User: The target is the cyanobacterial Clp protease adapter ClpS: MSVETLEKRSTVRKHAPRYRVLLHNDDFNSMEYVVQTLVQTVPAITQPQAVSIMMEAHTNGKALVITCAQEHAEFYCETLRNHGLSSSIEPDD

The starting nanobody is: QLQLVESGGGLVQAGGSMRLSCAASRNSGIDIMGWHRQAPGKQRELVAKILDSDTSYADSVKGRFTISRDNTKNTVYLQMNSLKVEDTAVYYCAANDLIELRRYWGQGTQVTVSS

Here is the predicted structure of the unmutated complex.
């Protein structure tokens, strides 16, 4: 597959409907637990990014985890919730 | 797998005291531990939690309940004083496991406060 072909596929997906995965503040989980769960669940997120997401959710009540295709967003949200985190998705308009 | 075994529940008169215990099957990898409760027809709510020496309480129990942890026994305790009828609920122990990245729950223990 050529680089041009991959870029065209990427461009088309960037115009397709996407969803925002949100992390909500919770009153039980420790910072370390949240960070490790984010890194394990969402491969695109580094540990420093997970710390920033956790801190934003703590400070502001919610934080953006990632924007992605609906099927991936649904998977990430359900997986985070199965680990005991509070998460939702919403359209990225 | 982490197992949590609760004990100490039962019937108590209002104004009385009760101590709940929750023993964990291992010590390593356990992060935060705490107690939740669920009254009939209500949602489960956090009562108290502990991480190392840091404790936190629901407003409804502050000053009456004390959470503590004995790391030599892998056990967390909830001392409940000045009990009220509204404290009647099933109390659940919870712990986060950093090894499996999972929250574990005990089976629940009934606390009934009679007037």
């Amino acid at each position: 597959m050529s680089v041009e072909t991959l870029e065209k596929r990427s461009t088309v997906r960037k115009h397709a409907p996407r969803y925002r995965v949100l992390l909500h503040n919770d009153d039980f989980n420790s910072m370390e637990y949240v960070v490790q769960t984010l890194v394990q669940t969402v491969p695109a997120i580094t540990q420093p990014q997970a710390v920033s997401i956790m801190m934003e959710a703590h400070t502001n009540g919610k934080a953006l985890v990632i924007t992605c295709a609906q099927e991936h967003a649904e998977f990430y949200c359900e997986t985070l919730r199965n680990h005991g985190l509070s998460s939702s998705i919403e359209p990225d308009d | 797998q982490l197992q949590l075994v609760e004990s100490g529940g039962g019937l108590v008169q209002a104004g009385g005291s009760m101590r709940l215990s929750c023993a964990a099957s291992r010590n390593s990898g356990i992060d935060i531990m705490g107690w939740h409760r669920q009254a009939p027809g209500k949602q489960r709510e956090l009562v108290a939690k502990i991480l190392d020496s840091d404790t936190s309480y629901a407003d409804s129990v502050k000053g009456r309940f004390t959470i503590s942890r004995d790391n030599t026994k892998n056990t967390v305790y909830l001392q409940m004083n000045s009990l009220k009828v509204e404290d009647t609920a099933v109390y659940y122990c919870a712990a986060n496991d950093l090894i499996e990245l999972r929250r574990y729950w005990g089976q629940g223990t009934q606390v009934t406060v009679s007037s």

How does it sit?

Model: Every structure and effect described here comes from computational prediction, not measurement. Numbering is sequential along each chain, without an antibody scheme.

The target's loop residue Phe28 lies among binder Ile32, His36, Leu46, Lys49, Ala94, Asn96 and Arg103. Beside it, target Asn29 and Ser30 offer hydrogen bonds. The binder's CDR3 also lays Leu98 and Leu101 against the target helix carrying Tyr33.

User: Taking that nanobody as the template, what does p.Leu51Ile do?

Model: It ranks worse. Both leucine and isoleucine only graze target Ser30 from this CDR2 position, so the contacts don't explain the loss.

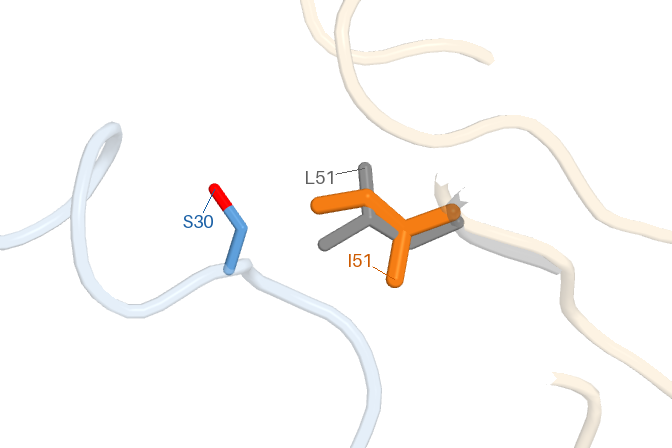
Substitution p.Leu51Ile beside target Ser30, with the old side chain gray, the new orange and target residues blue. Throughout, dashed lines are the polar contacts of just the one model drawn; the text follows the consensus of the predictions, so the two can differ.

User: What about p.Leu101Pro in CDR3?

Model: Computed binding goes down. Leu101 rests against target Tyr33, Gln36 and Gln40, while its backbone hydrogen-bonds to Tyr33 and His83. The mutant cannot be placed reliably. Proline has less reach, lacks a backbone NH and constrains the loop, any of which could matter.

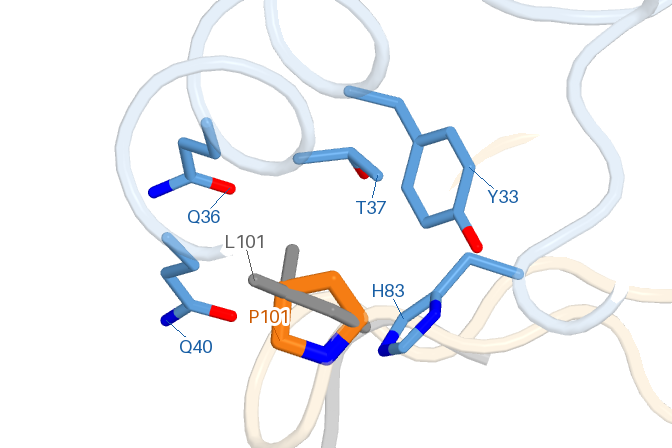
Substitution p.Leu101Pro near target Tyr33, Gln36 and His83.

User: And p.Leu101Gly?

Model: This is also a poorer predicted binder, with an uncertain placement. Glycine can still form backbone hydrogen bonds, which suggests that leucine's side chain on the target helix matters in itself.

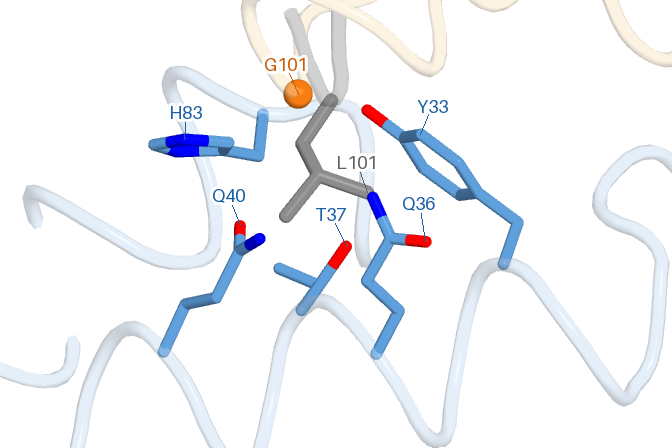
Substitution p.Leu101Gly near target Tyr33, Gln36 and Gln40.

User: What happens with p.Ile32Thr in CDR1?

Model: Predicted affinity rises. Isoleucine simply leans on target Phe28; threonine keeps that contact and adds a hydrogen bond to the Phe28 backbone. Its hydroxyl plausibly suits a spot where the target presents both a ring and polar main chain. This mutant becomes the template.

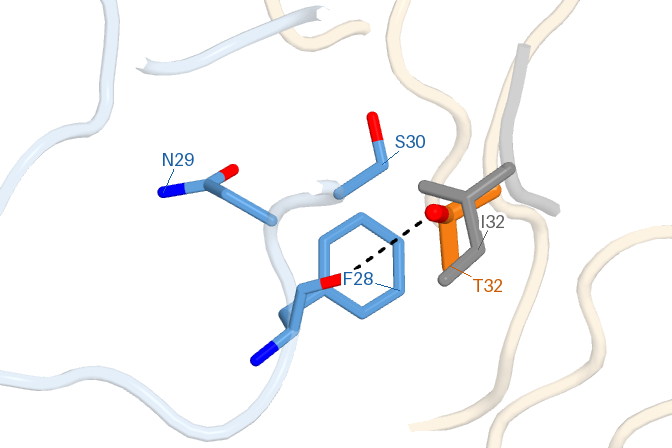
Substitution p.Ile32Thr beside target Phe28, Asn29 and Ser30.

User: How does p.Asn96Met in CDR3 fare?

Model: It ranks worse. Asn96 touches target Phe28 and Tyr33 and hydrogen-bonds to Asn29. Methionine touches all three without that bond, and binder Arg103 loses its contacts with target Phe28 and Asn29. Nonpolar contact seems a poor exchange for the amide pairing.

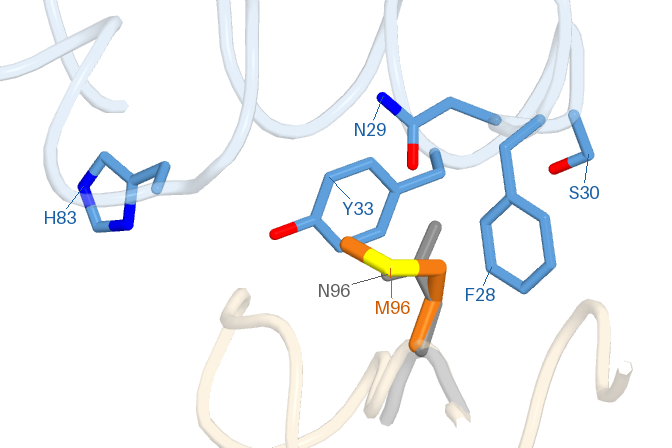
Substitution p.Asn96Met among target Phe28, Asn29 and Tyr33.

User: And p.Arg103Leu, further along CDR3?

Model: Computed binding goes up sharply. Arginine lies against target Phe28 and hydrogen-bonds to Asn29 and the Gly84 backbone. Leucine instead nestles against Phe28 and Gly84, and its backbone bonds to target Tyr33. A compact hydrophobic side chain may fit this patch better than a long, charged one.

Elsewhere, binder Asn96 gains a bond to the target's Ser30 backbone. Binder Leu46 and Asn96 lose contact with Phe28, and Thr32 loses its bond to that residue's backbone. The template now carries Thr32 and Leu103.

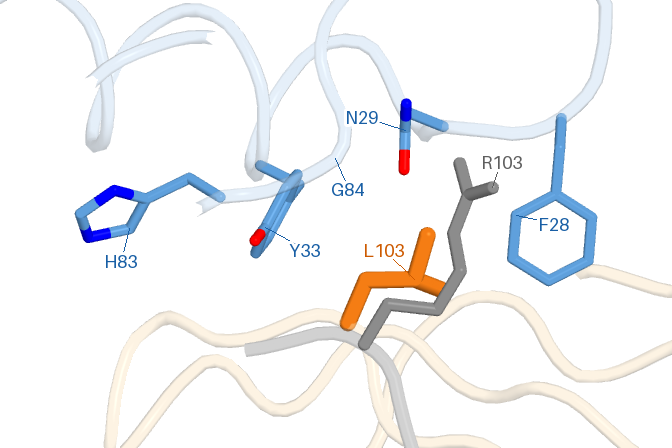
Substitution p.Arg103Leu among target Phe28, Tyr33 and Gly84.

User: What does p.Asp31Asn do in CDR1?

Model: Predicted affinity falls steeply. Asp31 hydrogen-bonds to target Ser30, and the mutant has no dependable docking arrangement. Asparagine is nearly the same size, so the charged carboxylate may be the better partner for serine's hydroxyl.

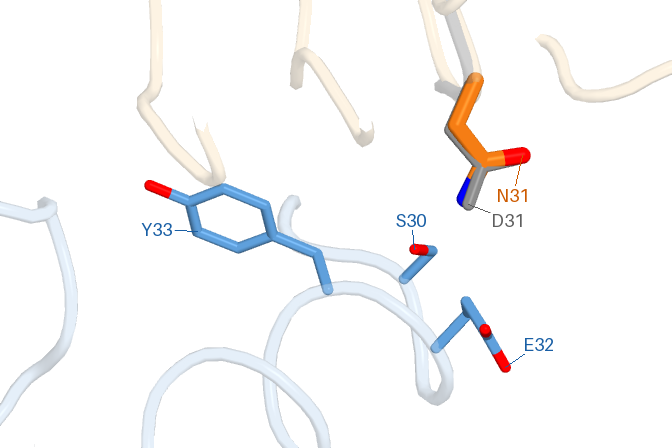
Substitution p.Asp31Asn overlaid on the template's pose, near target Ser30 and Glu32.

User: What about p.Leu101Gly on this template?

Model: It ranks far worse. Here Leu101 spans target Tyr33, Gln36, Thr37 and Gln40, with a backbone bond to His83. Glycine again leaves the placement uncertain, so Leu103 apparently cannot make up for the missing side chain.

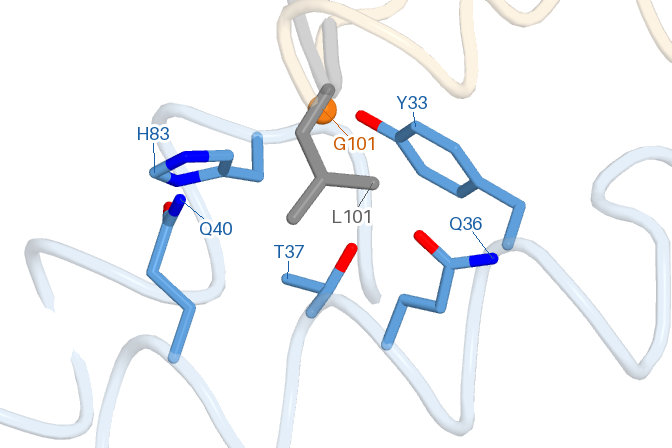
Substitution p.Leu101Gly overlaid on the template's pose, near target Tyr33 and Thr37.

User: And p.Asn96Tyr?

Model: The mutant is a much poorer predicted binder. Asn96 bonds to target Asn29 and the Ser30 backbone while touching Tyr33. No trustworthy complex emerges with tyrosine, whose large ring probably cannot reproduce those short polar links.

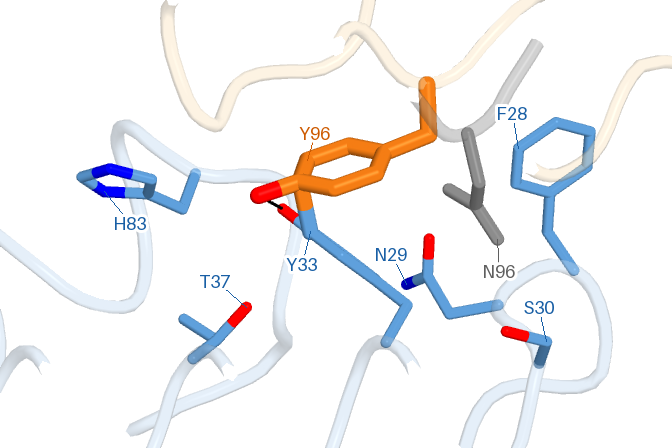
Substitution p.Asn96Tyr among target Asn29, Ser30 and Tyr33.

User: How about p.Gly34Ser in CDR1?

Model: Computed binding goes down a long way. Gly34 just brushes target Phe28, and the serine mutant has no clear placement. Glycine may leave room for the ring, or allow a backbone shape the binder needs.

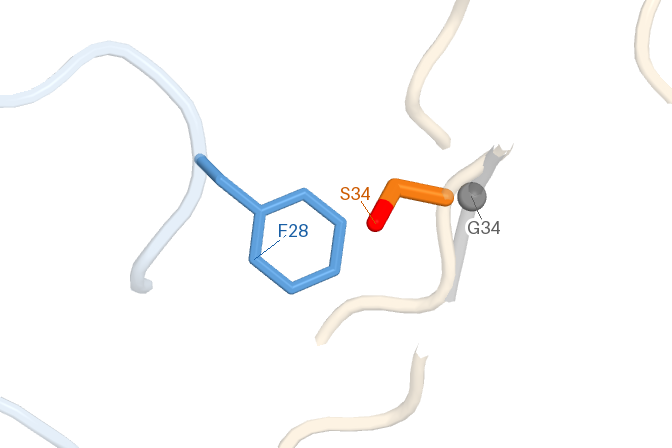
Substitution p.Gly34Ser overlaid on the template's pose, beside target Phe28.

User: What follows from p.Leu103Gly?

Model: A large fall in predicted affinity. Leucine's contacts with target Phe28 and Gly84 disappear, as does its backbone bond to Tyr33; glycine merely skims Tyr33 and His83. This suggests that leucine's advantage comes from filling space, beyond simply removing arginine's charge.

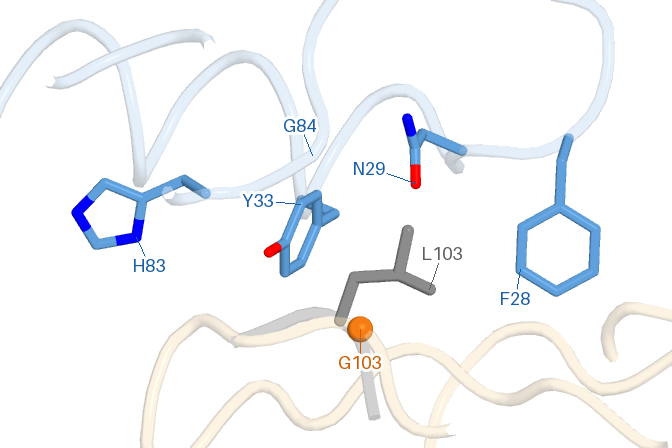
Substitution p.Leu103Gly among target Phe28, Tyr33, His83 and Gly84.

User: And p.Asn96Leu?

Model: It ranks worse. Leucine contacts target Phe28, Asn29 and Tyr33, and binder Leu46 regains contact with Phe28, but both of asparagine's hydrogen bonds are gone. As with methionine, the added packing seems not to repay that loss.

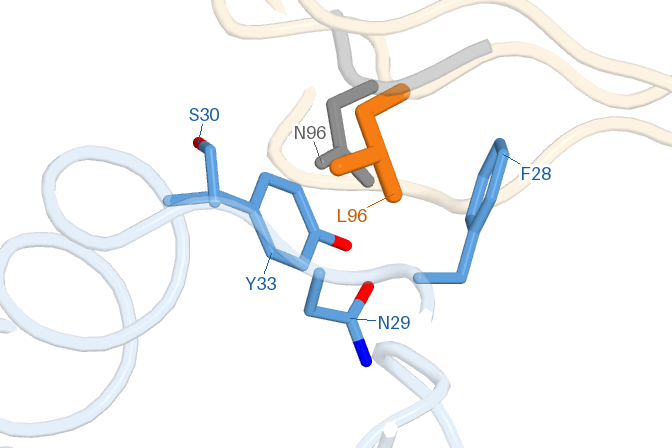
Substitution p.Asn96Leu among target Phe28, Asn29 and Tyr33.

User: What does p.Thr32Val do?

Model: It makes a far poorer predicted binder. The nanobody docks differently, with Val32 against target Pro43 where Thr32 meets Phe28. Valine resembles threonine with a methyl replacing the hydroxyl, which points to a role for polarity. However, Thr32 shows no hydrogen bond to the target in this template, so the contacts leave the cause open.

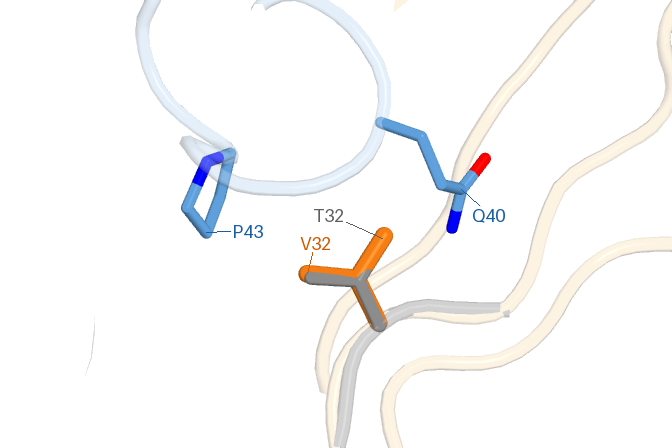
Substitution p.Thr32Val, with the template overlaid on the mutant, near target Gln40 and Pro43.

User: How does p.Asn96Asp fare?

Model: Predicted affinity falls heavily, and the complex is poorly defined. Aspartate keeps asparagine's shape but adds a charge and cannot donate side-chain hydrogen bonds. Pairing with target Asn29 and the Ser30 backbone may require the neutral amide.

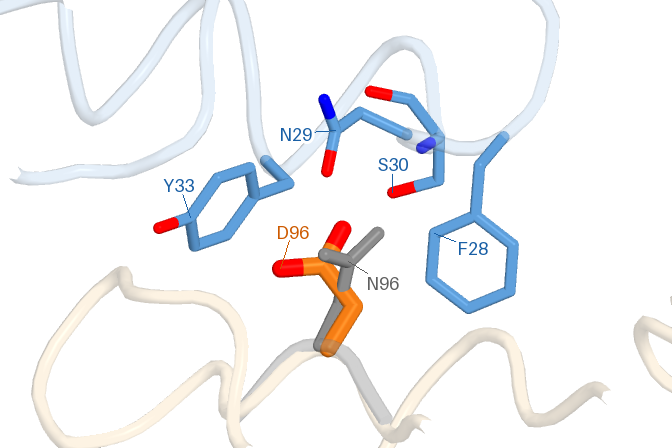
Substitution p.Asn96Asp overlaid on the template's pose, near target Asn29 and Ser30.

User: And p.Asn96Phe?

Model: This ranks much worse, with no reliable placement. Phenylalanine's ring cannot replace the bonds to target Asn29 and Ser30. Both aromatics fare worse than leucine here, so bulk probably adds to the cost.

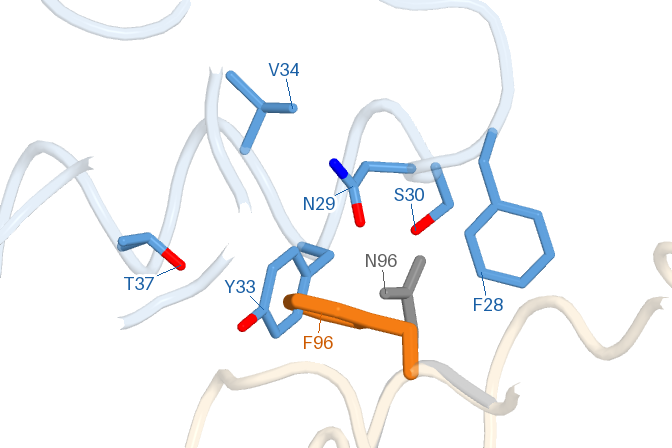
Substitution p.Asn96Phe overlaid on the template's pose, near target Asn29, Ser30 and Tyr33.

User: What about p.Leu101Asp?

Model: Computed binding goes down sharply, and the mutant's position is unresolved. Leucine covers target Tyr33 and neighboring helix residues. A short carboxylate would likely cover less and be costly to shield from water.

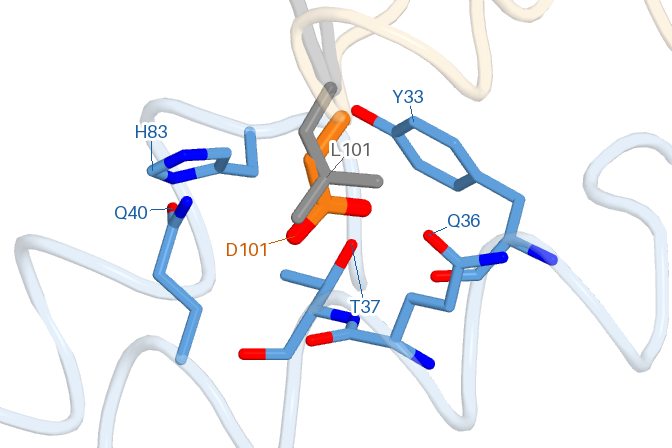
Substitution p.Leu101Asp overlaid on the template's pose, near target Tyr33, Gln36 and Gln40.

User: What happens with p.Ala94Glu in CDR3?

Model: The result is a much poorer predicted binder. Alanine's methyl touches target Phe28, whereas glutamate yields no convincing complex. It presumably brings too much length and charge next to the ring.

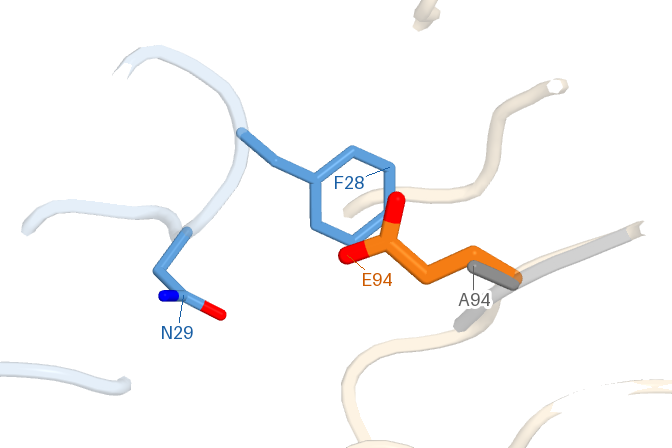
Substitution p.Ala94Glu overlaid on the template's pose, beside target Phe28 and Asn29.

User: And p.Gly34Tyr?

Model: It ranks far worse and cannot be placed with confidence. Since small serine and large tyrosine both do badly, glycine's faint contact with target Phe28 may mark a spot with no room for a side chain.

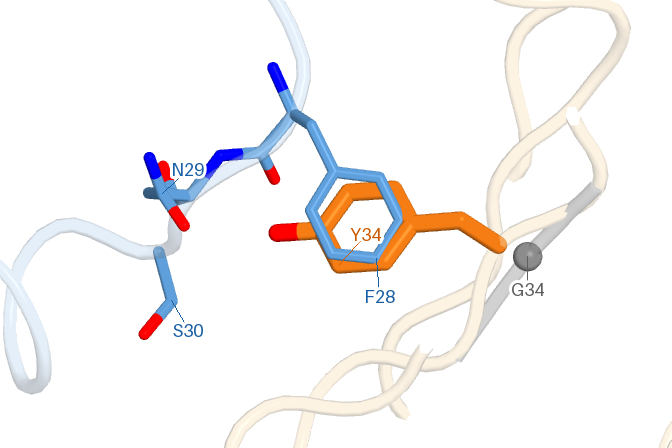
Substitution p.Gly34Tyr overlaid on the template's pose, beside target Phe28, Asn29 and Ser30.

User: What does p.Thr32Ile do?

Model: Predicted affinity falls greatly. Like valine, isoleucine ends up against target Pro43 instead of Phe28, in a different binding arrangement. Yet Ile32 does meet Phe28 in the starting design, which differs from this mutant only by having Arg103. The benefit of Leu103 therefore appears to depend on Thr32.

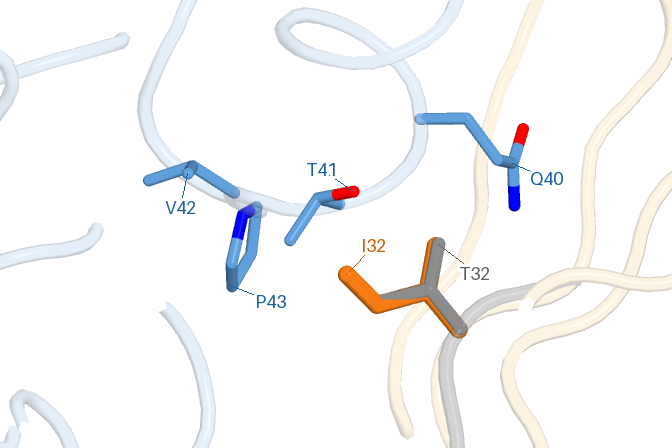
Substitution p.Thr32Ile, with the template overlaid on the mutant, near target Gln40 and Pro43.

User: Which design ranks best overall?

Model: The one carrying p.Ile32Thr/p.Arg103Leu, which ranks far better than the start and has a confidently predicted interface: QLQLVESGGGLVQAGGSMRLSCAASRNSGIDTMGWHRQAPGKQRELVAKILDSDTSYADSVKGRFTISRDNTKNTVYLQMNSLKVEDTAVYYCAANDLIELRLYWGQGTQVTVSS

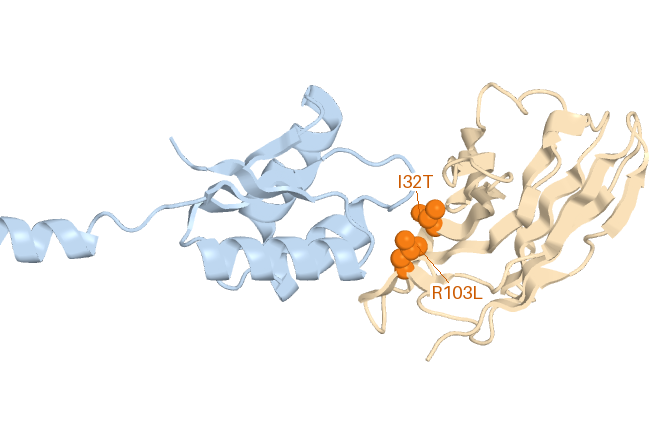
The whole final complex, with the target pale blue, the binder pale orange and the p.Ile32Thr/p.Arg103Leu side chains as orange spheres.

User: So what does this target want from a binder?

Model: The predictions favor a close fit around target Phe28, supplied by binder Thr32, His36, Lys49, Ala94 and Leu103, with glycine at 34. They also favor leucines at binder 101 and 103, covering the target's Tyr33 helix and the patch by Gly84. Binder Leu98 meets that helix too, and Leu46 and Lys49 meet target Asp27, though no mutant tests these three or His36.

The target's Asn29 and Ser30 appear to want specific polar partners: a neutral amide at binder 96 and a carboxylate at 31.

In the binder, the predictions argue against adding a side chain at 34, placing acids at 94, 96 or 101, trading Asn96 for hydrophobic or aromatic residues, and using proline at 101 or glycine at 101 or 103. Even conservative swaps, such as valine at 32, asparagine at 31 or isoleucine at 51, lower computed binding.